# Antibody Fv variants against an EthD family reductase

The target is an EthD family reductase from Actinomycetota.

Target sequence: MIKTVTLLARRPDLTSEQFHDHWKNVHAPLVLAMSRVRRYVQCRPLVVPGREAPCDGVAEVWYDSVEDFLATADSPEYERLLDDEKNFMGAKTQDSVFVIVEEDEILAG

Starting Fv, numbered sequentially along each chain: VH: EVKLEESGAELVRPGASVTLSCAASGYTFTSDSVHWVKQPPVGGLEWIGTLNLKFNLTAYNQNFKGRATLTADKSSSTAYMELRSLTSEDSAVYYCTRVKRFSYGDYYYKVTDYWGQGTSVTVSS VL: DIQMTQSPSSLSASLGGKVTITCQSSQDTEGYLGWYQHKPGKGPRLLIHYNSKLLPDIPSRFSGSGSGRDYSFSISNLEPEDTATYYCLQQGVFPRTFGAGTKLELK

Structure prediction before any mutation:
Amino acid sequence: MIKTVTLLARRPDLTSEQFHDHWKNVHAPLVLAMSRVRRYVQCRPLVVPGREAPCDGVAEVWYDSVEDFLATADSPEYERLLDDEKNFMGAKTQDSVFVIVEEDEILAG
Amino acid sequence: EVKLEESGAELVRPGASVTLSCAASGYTFTSDSVHWVKQPPVGGLEWIGTLNLKFNLTAYNQNFKGRATLTADKSSSTAYMELRSLTSEDSAVYYCTRVKRFSYGDYYYKVTDYWGQGTSVTVSS
Amino acid sequence: DIQMTQSPSSLSASLGGKVTITCQSSQDTEGYLGWYQHKPGKGPRLLIHYNSKLLPDIPSRFSGSGSGRDYSFSISNLEPEDTATYYCLQQGVFPRTFGAGTKLELK
């Protein structure tokens, strides 16, 4: 089991509301069309006074293996996903984060 | 125009290593995976492995795990395959290839299929 | 790795006729299966992708069908240019794997 973690930045011409609406209602179904995805979570940063969030969203996507992620990345469904990113995500910057991880579950919840 | 230009023919000794190159032009090199395929003089085509350039991830056919290494130089848009511990069974033509799938709305997938000219490798005993 | 069982290994057929080649995969490929033509002295050429979708400029006398683990490829109205070796390729999981090939000769 592996997970990808992506920090998203909204397209500068969109409001936060427009970004999150597109992400949840338009983009999420495209992720669900990828048959190798086992779990998908969209994280919305909380507004914390005095603490600016480094991103507009965090996407967590689970796969059974690196090979399943690679097969997904090479699929037509993933091409649709990439095409849709232009509709709500900003250009990648030095603050852009993408990481592939394994999880060590220390406490089951 | 998409082109994949492969390196020239190789004559090598058993037990040696060889590194083949595949120079890409006419598209964004990092947007697609590069794949390597073996054509032996007798027998069928064999998929060696894939390098996804967006994520720098590889997958190899079991027959080549531990012997093949796929890399790339993004600044020169060139993919490489190193094949180690060569035997006479590795004498073949080796292709690099790019296959990209596109969607047209909900109904169609457009696929582009581009191959290098192939590199002949001869392992002489 | 997924095993692809391609049948038959060779065919001999007449001009204007029809041939059918099959591939069975050891696992469901979800329709991610292509068909290649390979002629001596040339690189392989993709004819059909995603089971049944013809590439541009490929004549409609080539066809593919199937689902799950079982796939078929047919050539109708055979022409001399169809003499080649044909391969299925599963693309549903990595590593991708070819069938063993079918050598087609025209009489």

All structures and effects on binding described here are computed rather than measured.

## VH K54I/F55P/Y109F and VL G92T

VH K54I/F55P/Y109F with VL G92T gives a large predicted loss relative to the starting design, and no reliable pose. Originally, VH F55 in CDR-H2 lies against target F69, Y78 and F98, VH Y109 meets target P76, and the VL G92 backbone hydrogen-bonds to target R36. Proline removes the aromatic ring and constrains the loop, a plausible but unisolated cause.

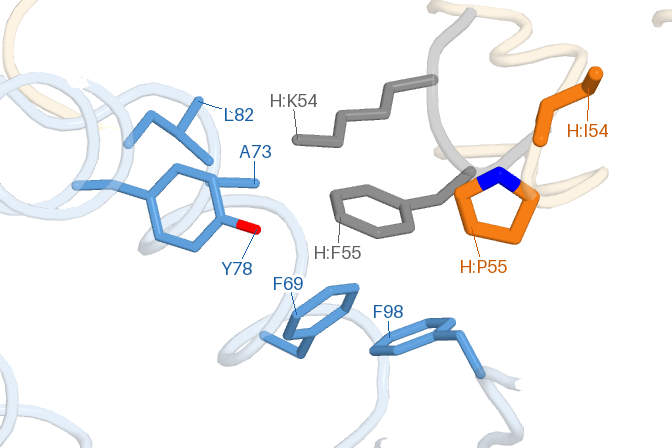
VH F55P/K54I near target F69, Y78 and F98, with old side chains gray, new ones orange and target residues blue. Each close-up shows one of several predicted models, with close polar atoms joined by dashes; only those that persist from model to model count as bonds in the text.

## VH H35F/K54R/F55T and VL F94L

Combining VH H35F/K54R/F55T with VL F94L is predicted to impair binding severely, leaving the complex uncertain. VH H35 and K54 only graze the target, whereas VL F94 rests on target L70, A71 and D74. Small, polar threonine probably covers the target's aromatic patch less well than VH F55.

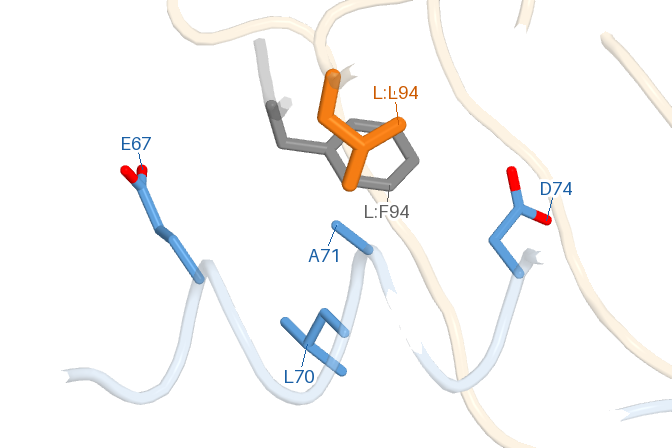
VL F94L beside target E67, L70, A71 and D74.

## VH N52L/F55L/L57M/Y109H

VH N52L/F55L/L57M/Y109H ranks far lower and cannot be placed with confidence. VH N52 originally contacts target L70, and VH L57 contacts target V66, F69, L70 and I100. All three CDR-H2 replacements are hydrophobic, suggesting that greasiness alone is insufficient, although VH Y109H may contribute.

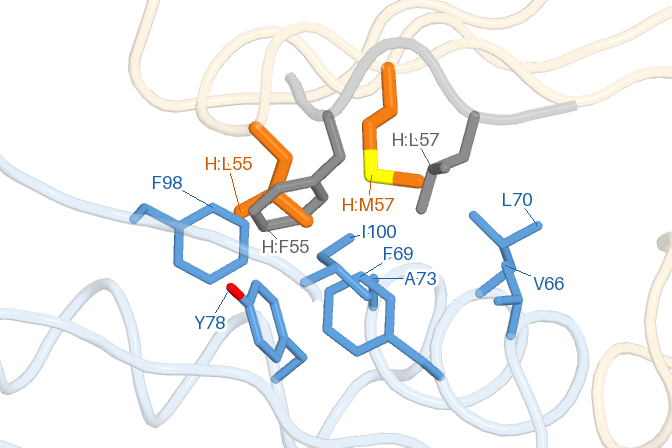
VH F55L/L57M with target V66, F69, L70, Y78 and F98.

## VH F55W/L57Y

VH F55W/L57Y is strongly disfavored by the calculation, again without a dependable pose. Both substitutions enlarge side chains that already meet the hydrophobic surface around target F69, so crowding is a likely explanation. The starting design remains the current lead.

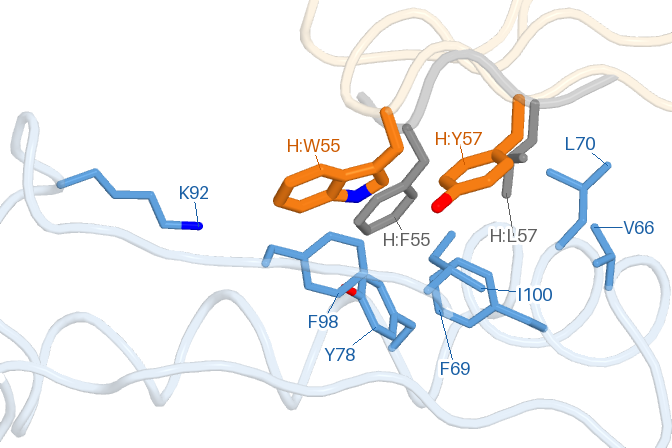
VH F55W/L57Y laid onto the earlier design's pose, near target F69, L70, Y78 and F98.

## VH N52G/S103A/Y109G and VL G92P

VH N52G/S103A/Y109G with VL G92P is a much poorer predicted binder. The glycines give up most of VH 52's contact with target L70 and the contact of VH 109 with target P76. VH A103 reaches that proline instead, VH S33 gains a hydrogen bond to target D74, and VL P92 keeps the backbone bond to target R36. These apparently fail to offset the lost packing.

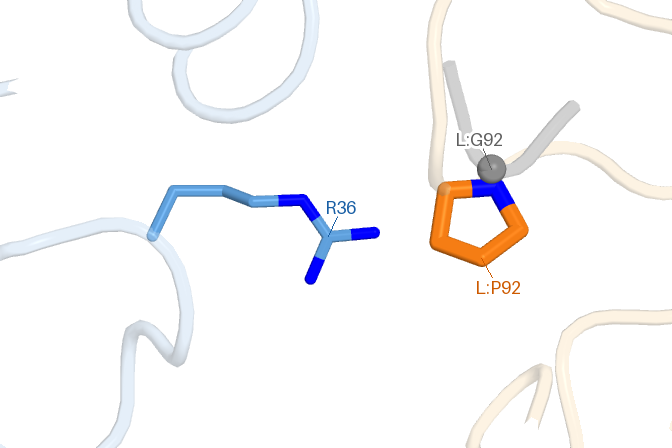
VL G92P next to target R36.

## VH Y109V and VL V93T

VH Y109V with VL V93T yields a predicted gain and becomes the current lead. In CDR-H3, the compact valine retains target P76 and adds target E79. In CDR-L3, threonine supplies a hydroxyl that valine lacks and hydrogen-bonds to target D68. VH S33 also bonds to target D74. Either substitution could account for the gain.

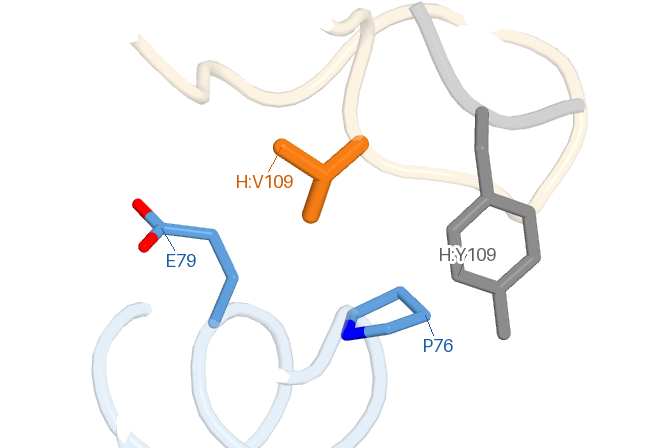
VH Y109V at target P76 and E79, with the old binder laid onto the new pose.

## VH A59R and VL G92D

Against the new lead, VH A59R with VL G92D ranks far lower and has no well-defined pose. VH A59 sits at the edge of contact with target E67 and L70, where a long arginine may not fit. Charge pairing, with target E67 for arginine and target R36 for aspartate, looks attractive but does not rescue the variant.

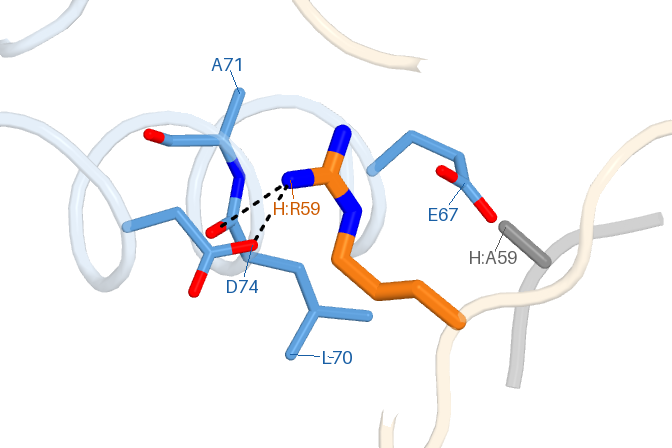
VH A59R facing target E67, L70, A71 and D74.

## VL Y32L/Y50V

VL Y32L/Y50V leaves predicted binding about unchanged, and the lead is kept. The smaller side chains lose VL Y32's hydrogen bond to target E77 and VL Y50's contact with target P76. Hydrogen bonds to target S35, D68 and D74 also disappear, and VH D32 nears the like-charged target D74. Added packing by VH F55 on target Y78 and VH A59 on target E67 may compensate.

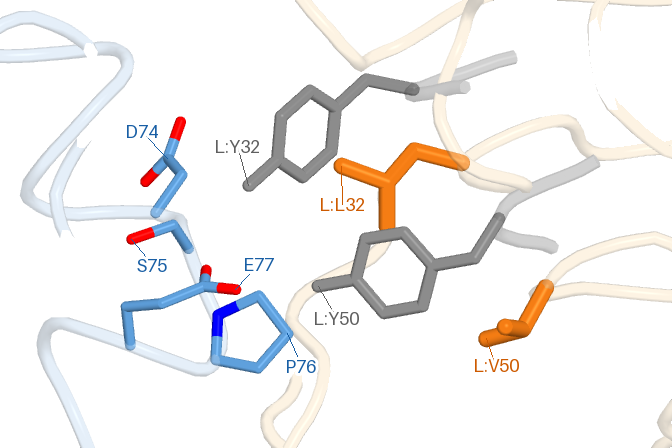
VL Y32L/Y50V alongside target P76 and E77.

## VH A59D/S103N

VH A59D/S103N produces a large predicted loss, with the binding mode unresolved. Aspartate could repel target E67, while VH S103 had only brushed target D83. Since variants with either charge at VH 59 fare badly, limited room is a possible shared cause, though neither substitution is tested alone.

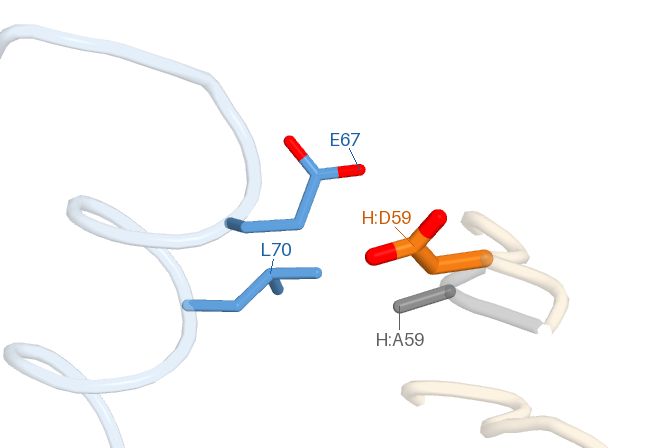
VH A59D laid onto the earlier design's pose, near target E67 and L70.

## VH S33I/V99R/R101Y and VL F94L

VH S33I/V99R/R101Y with VL F94L is a better predicted binder and takes over as the current lead. VH R101 had formed a salt bridge with target D74 and hydrogen bonds to the backbone of target A73 and D74. Tyrosine instead spreads across target D74, S75, P76 and E79. VH I33 trades a hydrogen bond to target D74 for packing, and VH H35 now supplies that bond. VH S103 and V109 pick up target D83 and R80, respectively.

VH R99 makes no persistent contact, VL L94 retains only target E67, and VL T93 loses its bond to target D68. Broader CDR-H3 packing seems to outweigh the losses.

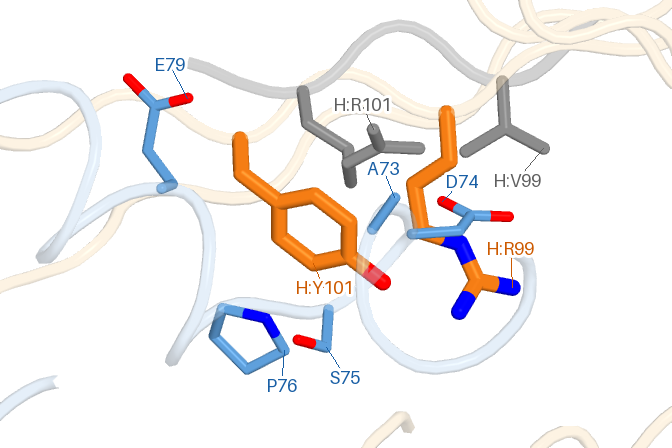
VH R101Y/V99R with target A73, D74, S75, P76 and E79.

## VH I33L/Y107D

VH I33L/Y107D is predicted to impair binding and is dropped. Leucine still packs against target D74, while aspartate loses the tyrosine's marginal contact with target R80 and forms no salt bridge. These small contact changes do not clearly explain the result.

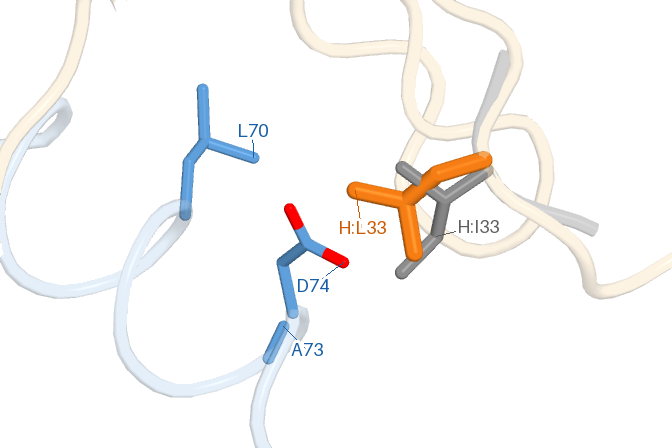
VH I33L near target L70, A73 and D74.

## VH S103V/Y107G and VL G92V/T93V

VH S103V/Y107G with VL G92V/T93V is favored by the calculation and becomes the current lead. Valine extends VH 103's packing from target D83 to E79 and R80, presumably using the nonpolar stems of these charged helix residues. VH G107 gains a backbone hydrogen bond to target R80, perhaps because glycine lets the loop approach. Both VL positions still only skim target R36 and A71, so the contacts point toward CDR-H3 without isolating it.

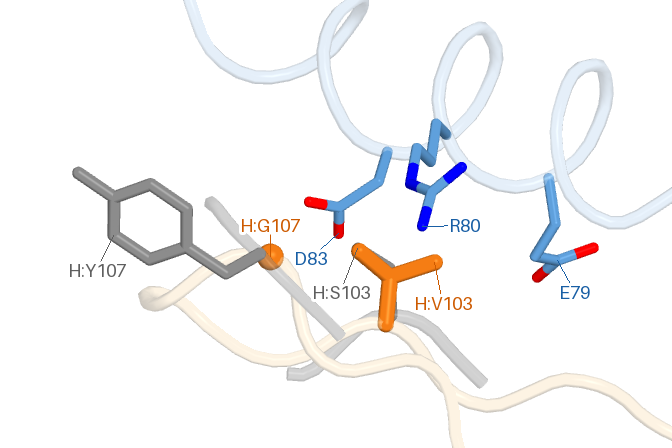
VH S103V/Y107G against target E79, R80 and D83.

## VH K54R/F102Y

VH K54R/F102Y ranks level with the current lead and is not adopted. Arginine makes fuller contact with target L82, VH F55 adds target Y78, and VL Y50 adds target P76, while VH 102 stays out of contact. The extra packing brings no clear predicted benefit.

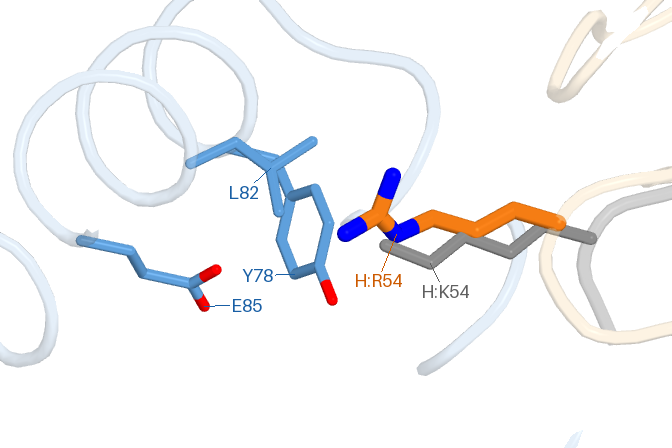
VH K54R near target Y78, L82 and E85.

## VH K54I and VL Y32H/V92E/L94V

VH K54I with VL Y32H/V92E/L94V is a poorer predicted binder than the current lead. VL E92 gains a hydrogen bond to target S35 and a salt bridge with target R36, but VL E30 loses both, so the interactions merely change hands. VL H32 keeps target E77 but loses P76, VL V94 retains target E67, and VH I54 loses a faint contact with target L82. Additional contacts with target E77 and Y78 evidently do not compensate.

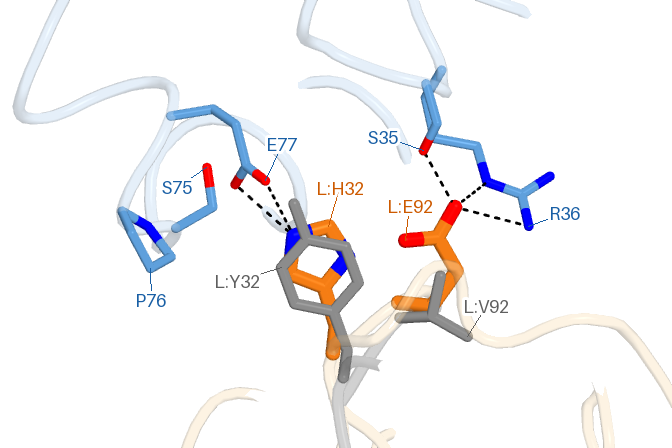
VL Y32H/V92E with target S35, R36, P76 and E77.

## VH F29I/F102Y

VH F29I/F102Y has no appreciable predicted effect, and the lead stands. Neither position, in CDR-H1 and CDR-H3 respectively, contacts the target consistently before or after substitution, which fits the neutral result.

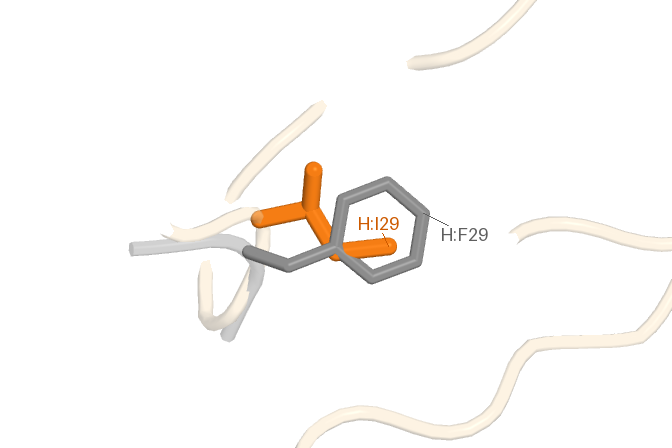
VH F29I, with no target residue close enough to be drawn.

## Final design

The best design carries VH S33I/V99R/R101Y/S103V/Y107G/Y109V and VL G92V/F94L. It ranks far higher than the starting Fv, and its interface is predicted with confidence.

Final sequence: VH: EVKLEESGAELVRPGASVTLSCAASGYTFTSDIVHWVKQPPVGGLEWIGTLNLKFNLTAYNQNFKGRATLTADKSSSTAYMELRSLTSEDSAVYYCTRRKYFVYGDGYVKVTDYWGQGTSVTVSS VL: DIQMTQSPSSLSASLGGKVTITCQSSQDTEGYLGWYQHKPGKGPRLLIHYNSKLLPDIPSRFSGSGSGRDYSFSISNLEPEDTATYYCLQQVVLPRTFGAGTKLELK

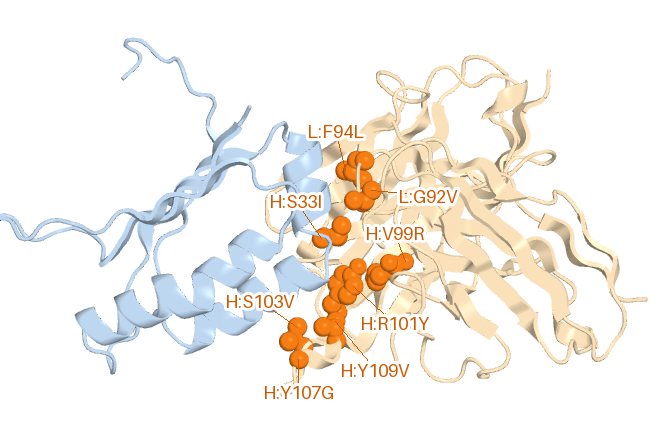
The final complex, with the target pale blue, the binder pale orange and side chains that differ from the start as orange spheres.

## What the target wants from a binder

The predictions favor keeping VH N52, F55 and L57 against target F69, L70 and F98. Along target S75 to D83, they favor a CDR-H3 that packs closely, with an aromatic at VH 101, compact valines at VH 103 and 109, and glycine at VH 107.

Specific polar partners complete the modelled interface. Target D74 takes a hydrogen bond from VH H35 and a salt bridge from VL R96, with VH I33 packed alongside. Acidic VL E30 serves target S35 and R36, and aliphatic VL L94 meets target E67. VL Y32 contacts target P76 and E77, although it appears replaceable in an earlier lead.

The calculations disfavor variants that reshape VH 52, 55 or 57, put a charge at VH 59, or introduce an acid at VL 92 or VH 107. Because every variant combines substitutions, these preferences are inferences from groups of changes.